Nanobody substitutions against a bacterial ferredoxin

Target, bacterial ferredoxin: MTRDIAGLTVEIDRTLCIGSGSCVGLAGEIFEIDEQNLVRFQEDPPDIDPERLKEACAVCPVDALRVYDDDEQVVP

Starting nanobody, numbered sequentially along the chain: QVQLQESGGGLVQAGGSLRLSCAASGTTVSDDLNGWYRQAPGKERELVAGILSDGIIRYADSVKGRFTISRDNAKNTVYLQMNSLKPEDTAVYYCAVVRLINPRTGRYEAYWGQGTQVTVSS

Predicted starting complex, target first:
Amino acid sequence: MTRDIAGLTVEIDRTLCIGSGSCVGLAGEIFEIDEQNLVRFQEDPPDIDPERLKEACAVCPVDALRVYDDDEQVVP
Amino acid sequence: QVQLQESGGGLVQAGGSLRLSCAASGTTVSDDLNGWYRQAPGKERELVAGILSDGIIRYADSVKGRFTISRDNAKNTVYLQMNSLKPEDTAVYYCAVVRLINPRTGRYEAYWGQGTQVTVSS
Repeated sequence: MTRDIAGLTVEIDRTLCIGSGSCVGLAGEIFEIDEQNLVRFQEDPPDIDPERLKEACAVCPVDALRVYDDDEQVVP
Repeated sequence: QVQLQESGGGLVQAGGSLRLSCAASGTTVSDDLNGWYRQAPGKERELVAGILSDGIIRYADSVKGRFTISRDNAKNTVYLQMNSLKPEDTAVYYCAVVRLINPRTGRYEAYWGQGTQVTVSS
């Protein structure tokens, strides 16, 4: 799953997700846990502070979230 | 500190069975999220089986019906029973313990075993 948010490209790897919800705690307007206990994007995620977005992705304990800035991976 | 000792990997013929074990110290596995991950050559790591919040169990579609994750709380050990093995199951298998480190923020930290090789010959 991939979305462009706040000038960054965010990728969710649902095959890695264990459903901890750490990213939702930091960016609940961007991410939610679905009925399968897997992370997905909210329907219309706002452009938030890109540093908070990167931090929210970086806290995933199993590195299920990747962030790209102009095709350069910046998270992890 | 958290230490994970994996065992039970090896070489097996297609259709065979293996049981992987992950003995934990420094944490209580029943308080954690638990997972078995695998990484095949040239592929990215994937969750094979997990014990999630409230004991909800999840399997990758490719292993559903063949693999069973469980734990023995008295031994502080997580298991992966692998039946009807296929050559596609060949990978390094990793035990993961995902521990809640800050209940106020919902922050988790993952601890990983060293990995155990499973090789399924055709």

All structures and binding effects here were computed rather than measured, and they may be mistaken.

1. The first mutant combined I56V in CDR2 with G106Y in CDR3. I56 had grazed target N37, and the backbone of G106 had hydrogen-bonded to target S22. The pair was flagged as probably binding more loosely than the reference, the best design so far, which was still the starting nanobody. No reliable pose emerged, and neither substitution could be blamed individually.

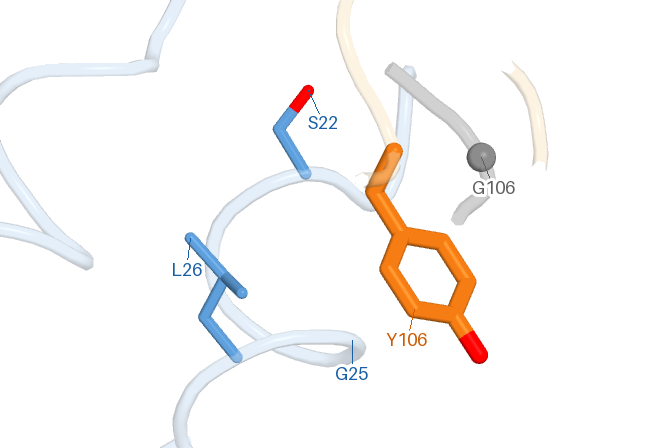
G106Y beside target S22, G25 and L26, with the old side chain in gray, the new one in orange and target residues in blue. Each close-up shows one of several predicted models, with close polar atoms joined by dashes; the description keeps to bonds found in a majority of the models.

2. L33F, I56F, V98I and Y108E were made together. L33 in CDR1 had lain against target I18 and S20, and I56 near target N37; in CDR3, V98 had touched target I18 and P61, and Y108 target S20 and P61. In their presence, predicted binding appeared diminished. The binder could not be placed with confidence. Crowding around target I18 and the exchange of a packing ring for a charge were both possible causes.

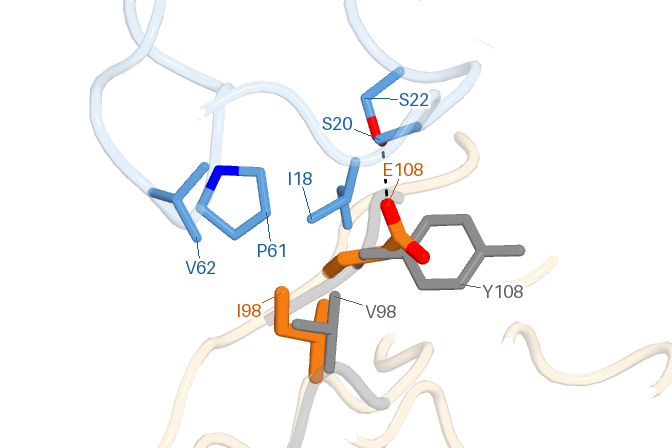
Y108E and V98I with target I18, S20, S22, P61 and V62.

3. This mutant carried L52T, V98I, N102D and Y108H. L52 in CDR2 and V98 had both touched target I18, V98 and Y108 had shared target P61, and N102 in CDR3 had no stable partner. According to the structural model, the set decreased binding. The pose was uncertain, though the more polar residues at 52 and 108 may have covered these nonpolar target side chains less well.

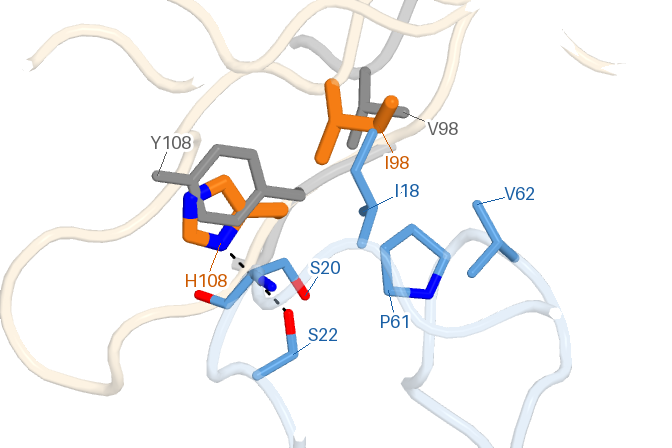
Y108H and V98I with target I18, S20, S22, P61 and V62.

4. L33N was joined by G106L, R107L and E109N in CDR3. The original residues had met the target at I18 and S20, at S22, at V59 and, marginally, at P61, respectively. With all four made, binding was expected to be poorer. There was no dependable model of the complex from which to separate their effects.

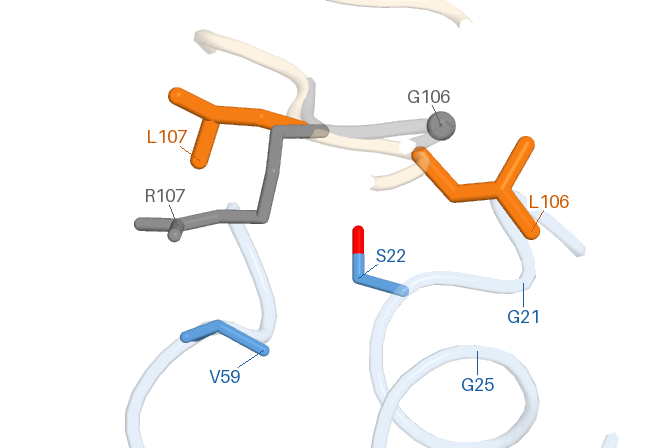
G106L and R107L with target G21, S22, G25 and V59.

5. V98Y and R107A replaced a valine resting on target I18 and P61 and an arginine resting on target V59. With this pair, predicted binding weakened, and no convincing pose was found. Tyrosine may have been too large for the valine's place, although the shortening of residue 107 could also have contributed.

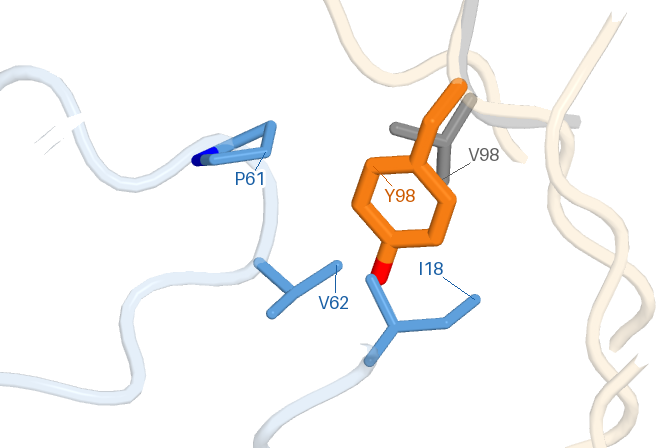
V98Y, laid onto the earlier design's pose, with target I18, P61 and V62.

6. Y108H was tried alone, changing the ring that had lain over target S20 and P61. When it was present, the binder's modelled hold loosened and its placement became uncertain. Proline packs well against aromatic faces, and the smaller, more polar ring of histidine was probably a poorer cover for target P61.

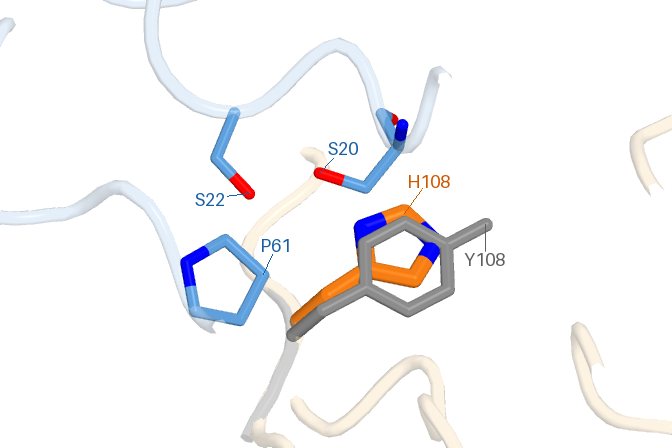
Y108H with target S20, S22 and P61.

7. The next mutant combined L33D, L52T, N102E and Y108N. L33 and L52 had flanked target I18, Y108 had covered target S20 and P61, and N102 had made no lasting contact. It was flagged as a probably looser binder than the reference and gave no trustworthy pose. It plausibly suffered from losing nonpolar surface and from presenting extra negative charge to an acidic target.

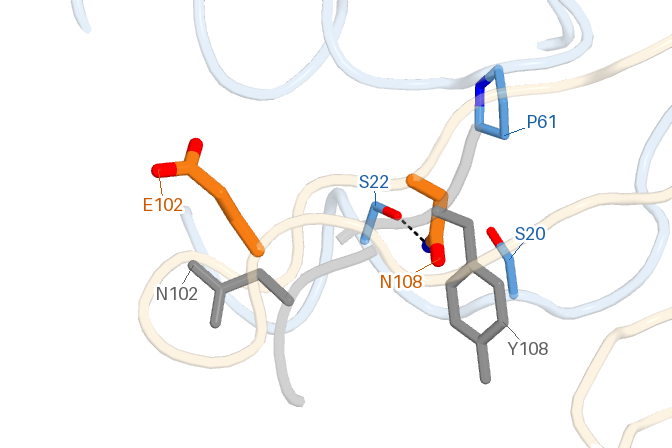
Y108N and N102E with target S20, S22 and P61.

8. R58W replaced a CDR2 arginine that had leaned on target L38. In its presence, predicted binding appeared essentially unaffected. The binder adopted a different pose, however, with W58 against the helical target residues S22, G25 and L26. The indole seemed to have found another surface at no net gain, and the reference was kept.

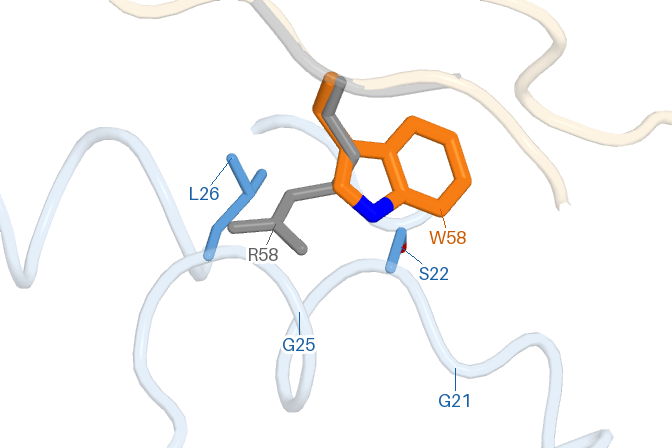
R58W with target G21, S22, G25 and L26, the old binder laid onto the new pose.

9. V98A trimmed the side chain that had touched target I18 and P61. According to the model, this decreased binding, and the pose was no longer well defined. Alanine lacks valine's branching methyl groups, so it probably left a gap beside these nonpolar target residues.

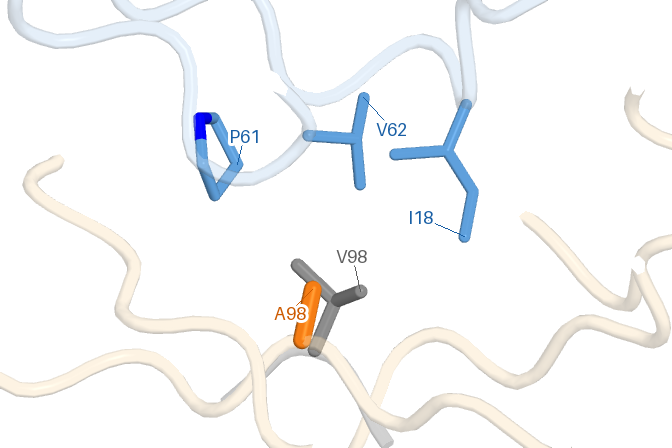
V98A with target I18, P61 and V62.

10. L33M and R58T altered the leucine on target I18 and S20 and the arginine on target L38. With both made, binding was judged likely to be poorer. No firm pose was available to show whether the flexible methionine or the short threonine mattered more. The starting nanobody remained the reference.

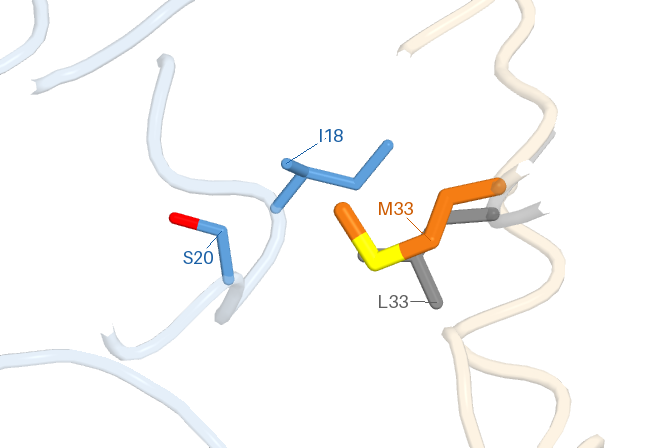
L33M with target I18 and S20.

11. S53W in CDR2 was combined with G106Y, R107Y and Y108F. S53 had no stable partner, G106 had hydrogen-bonded to target S22, R107 had touched target V59, and Y108 had covered target S20 and P61. With these substitutions, predicted binding improved, and all four entered the reference. W53 hydrogen-bonded to the backbone of target S20, Y106 lay on target G25 and L26, and F108 touched target S20, S22 and P61, while Y107 made no steady contact. Small target residues such as glycine and serine let flat rings approach closely, which may explain the gain, but no single substitution could be credited. G106Y had also been in mutant 1, so its company evidently mattered.

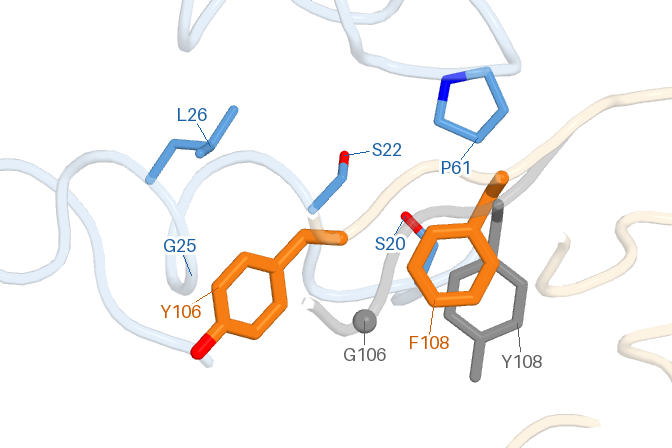
Y108F and G106Y with target S20, S22, G25, L26 and P61.

12. T28I changed a CDR1 residue with no regular target contact, and A110S a CDR3 residue that had rested on target P61. When both were present, the modelled hold tightened, and both were carried forward. I28 still had no stable partner, whereas S110 kept the packing and added a hydrogen bond to the backbone of target P61. That bond was the visible candidate for the gain, though the substitutions were never separated.

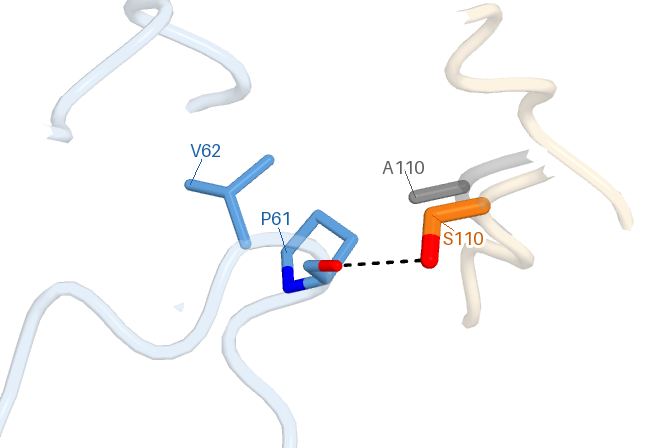
A110S with target P61 and V62.

13. L33P and R58L replaced the residues lying against target I18 and S20 and against target L38, respectively. The mutant was flagged as probably binding far more loosely than the reference, and no credible pose remained. Proline may have distorted the end of CDR1 while withdrawing leucine's packing, but R58L could not be excluded as a cause.

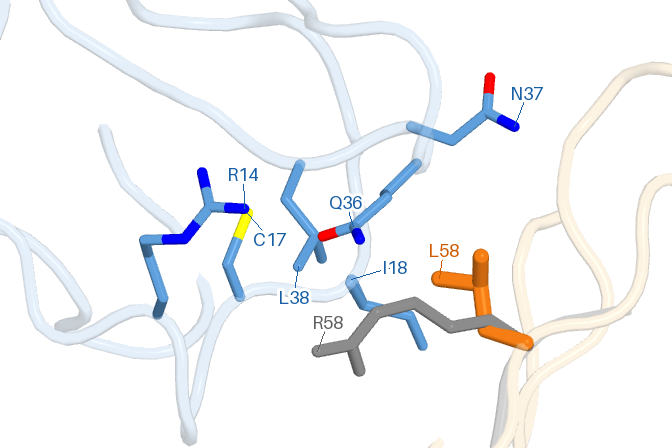
R58L with target R14, C17, I18, Q36, N37 and L38.

14. F108W enlarged the ring that had sat on target S20, S22 and P61. In its presence, predicted binding appeared greatly diminished. W108 hydrogen-bonded to the backbone of target S20 but no longer touched target S22. Binder W53 lost its own bond to that backbone, and binder Y106 came away from target L26. The larger indole probably displaced its neighbours, costing more than its new bond returned.

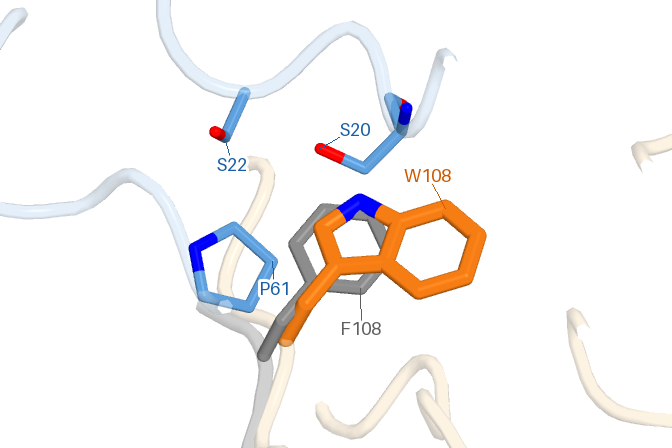
F108W with target S20, S22 and P61.

15. V29F changed a CDR1 residue that had no steady contact with the target. According to the structural model, it greatly increased binding, and the mutant became the reference. F29 had no stable target partner either, although binder W53 now packed against target S20. The phenylalanine may have helped organise the binder's loops, but the contacts did not explain so large a gain.

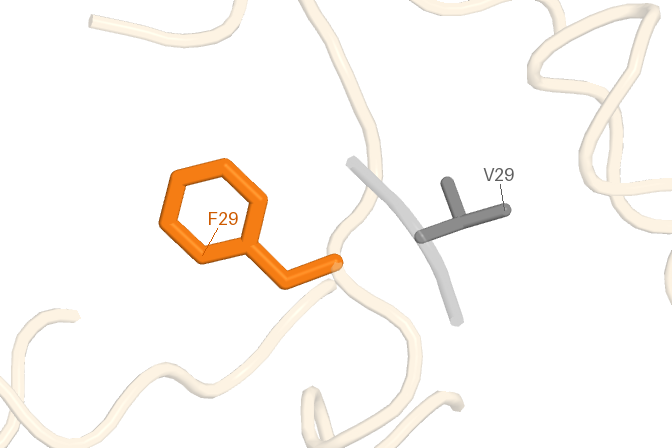
V29F, with the old binder laid onto the new pose and no target residue close enough to be drawn.

16. L52F replaced a leucine that by now touched target I18 and N37. With this substitution made, binding was expected to be better, and it was retained. F52 kept those partners and also reached target G19 and L38. Binder R58 shifted from target L38 to Q36, and binder R45 gained a hydrogen bond to the backbone of target V62. The broader ring probably filled the space between the target's loop and strand more completely.

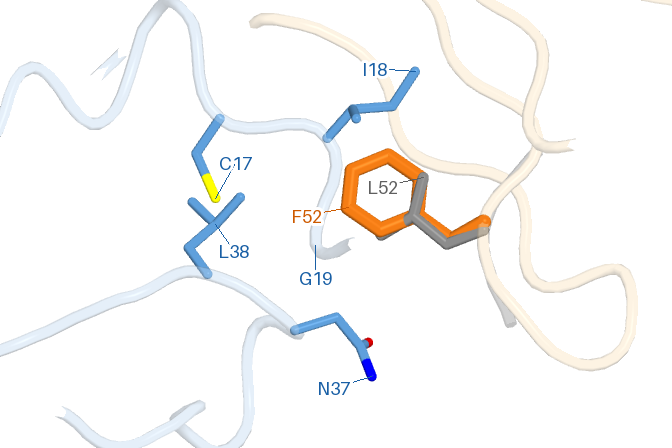
L52F with target C17, I18, G19, N37 and L38.

17. F52I and F108L exchanged rings for aliphatic side chains. F52 had spanned target I18, G19, N37 and L38, and F108 target S20, S22 and P61. With this pair, predicted binding weakened sharply. I52 lost target G19 and L38, L108 lost target S20, and binder R45 lost its bond to target V62. Binder R58 returned from target Q36 to L38 and bonded to the backbone of target C17, while binder Y106 reached target S22, but these gains did not compensate. Hydrophobicity without a ring's breadth seemed insufficient at one or both positions.

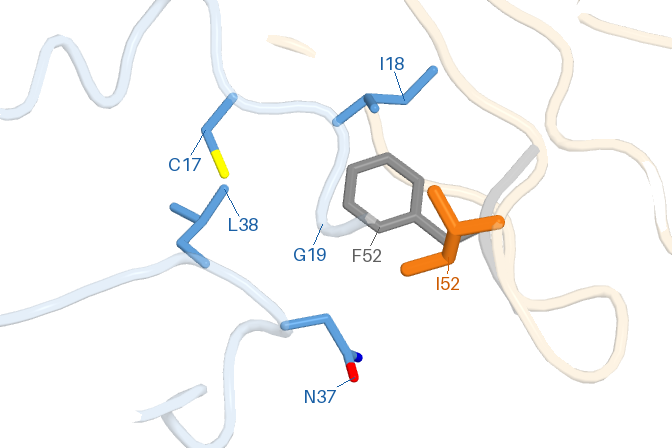
F52I with target C17, I18, G19, N37 and L38.

18. F52P put proline in place of the ring spanning target I18, G19, N37 and L38. When it was present, the modelled hold loosened greatly. P52 touched only target N37, binder L47 lost target I18, and binder R58 moved from target Q36 back to L38. Proline probably lacked the reach to cover target I18 and may also have strained the CDR2 backbone.

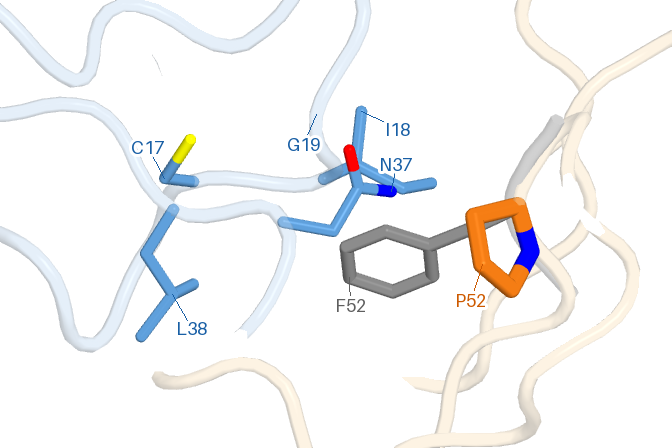
F52P with target C17, I18, G19, N37 and L38.

The best design overall was mutant 16, carrying T28I, V29F, L52F, S53W, G106Y, R107Y, Y108F and A110S. It had a confidently modelled interface and was predicted to bind far better than the starting nanobody.

Final sequence: QVQLQESGGGLVQAGGSLRLSCAASGTIFSDDLNGWYRQAPGKERELVAGIFWDGIIRYADSVKGRFTISRDNAKNTVYLQMNSLKPEDTAVYYCAVVRLINPRTYYFESYWGQGTQVTVSS

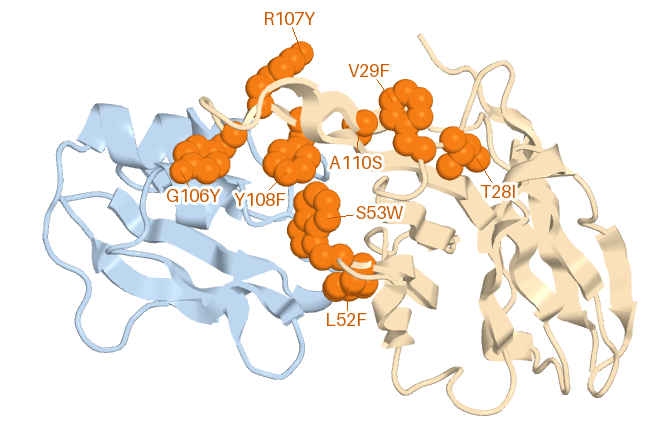
The whole final complex, with the target in pale blue, the binder in pale orange and side chains that differ from the start as orange spheres.

The predictions favored a binder that closely covered the target's loops at I18 to S20 and at P61 and V62. Phenylalanine did best at binder position 52, bridging target I18 and L38, and was in the best design at 108, over target S20, S22 and P61. L33 on target I18 and V98 on target P61 supplied aliphatic packing, and every mutant that changed either fared worse, though only V98A was tested alone. W53, bonded to the backbone of target G19 and S20, Y106 on the target helix, and the small, hydrogen-bonding S110 were favored as parts of combinations. Away from the contact surface, the predictions strongly favored phenylalanine at binder position 29.

The binder's framework also carried part of the modelled interface and was never varied. Y37 and L47 hydrogen-bonded to the backbone of target L16 and T15, respectively, R45 and W112 met target V62, and E44 formed a salt bridge with target R66 despite lying near the like-charged target D13. The predictions argued against histidine or tryptophan at binder position 108, alanine at 98, proline at 52, and combinations that traded the nonpolar packing around target I18 and P61 for polar or acidic side chains.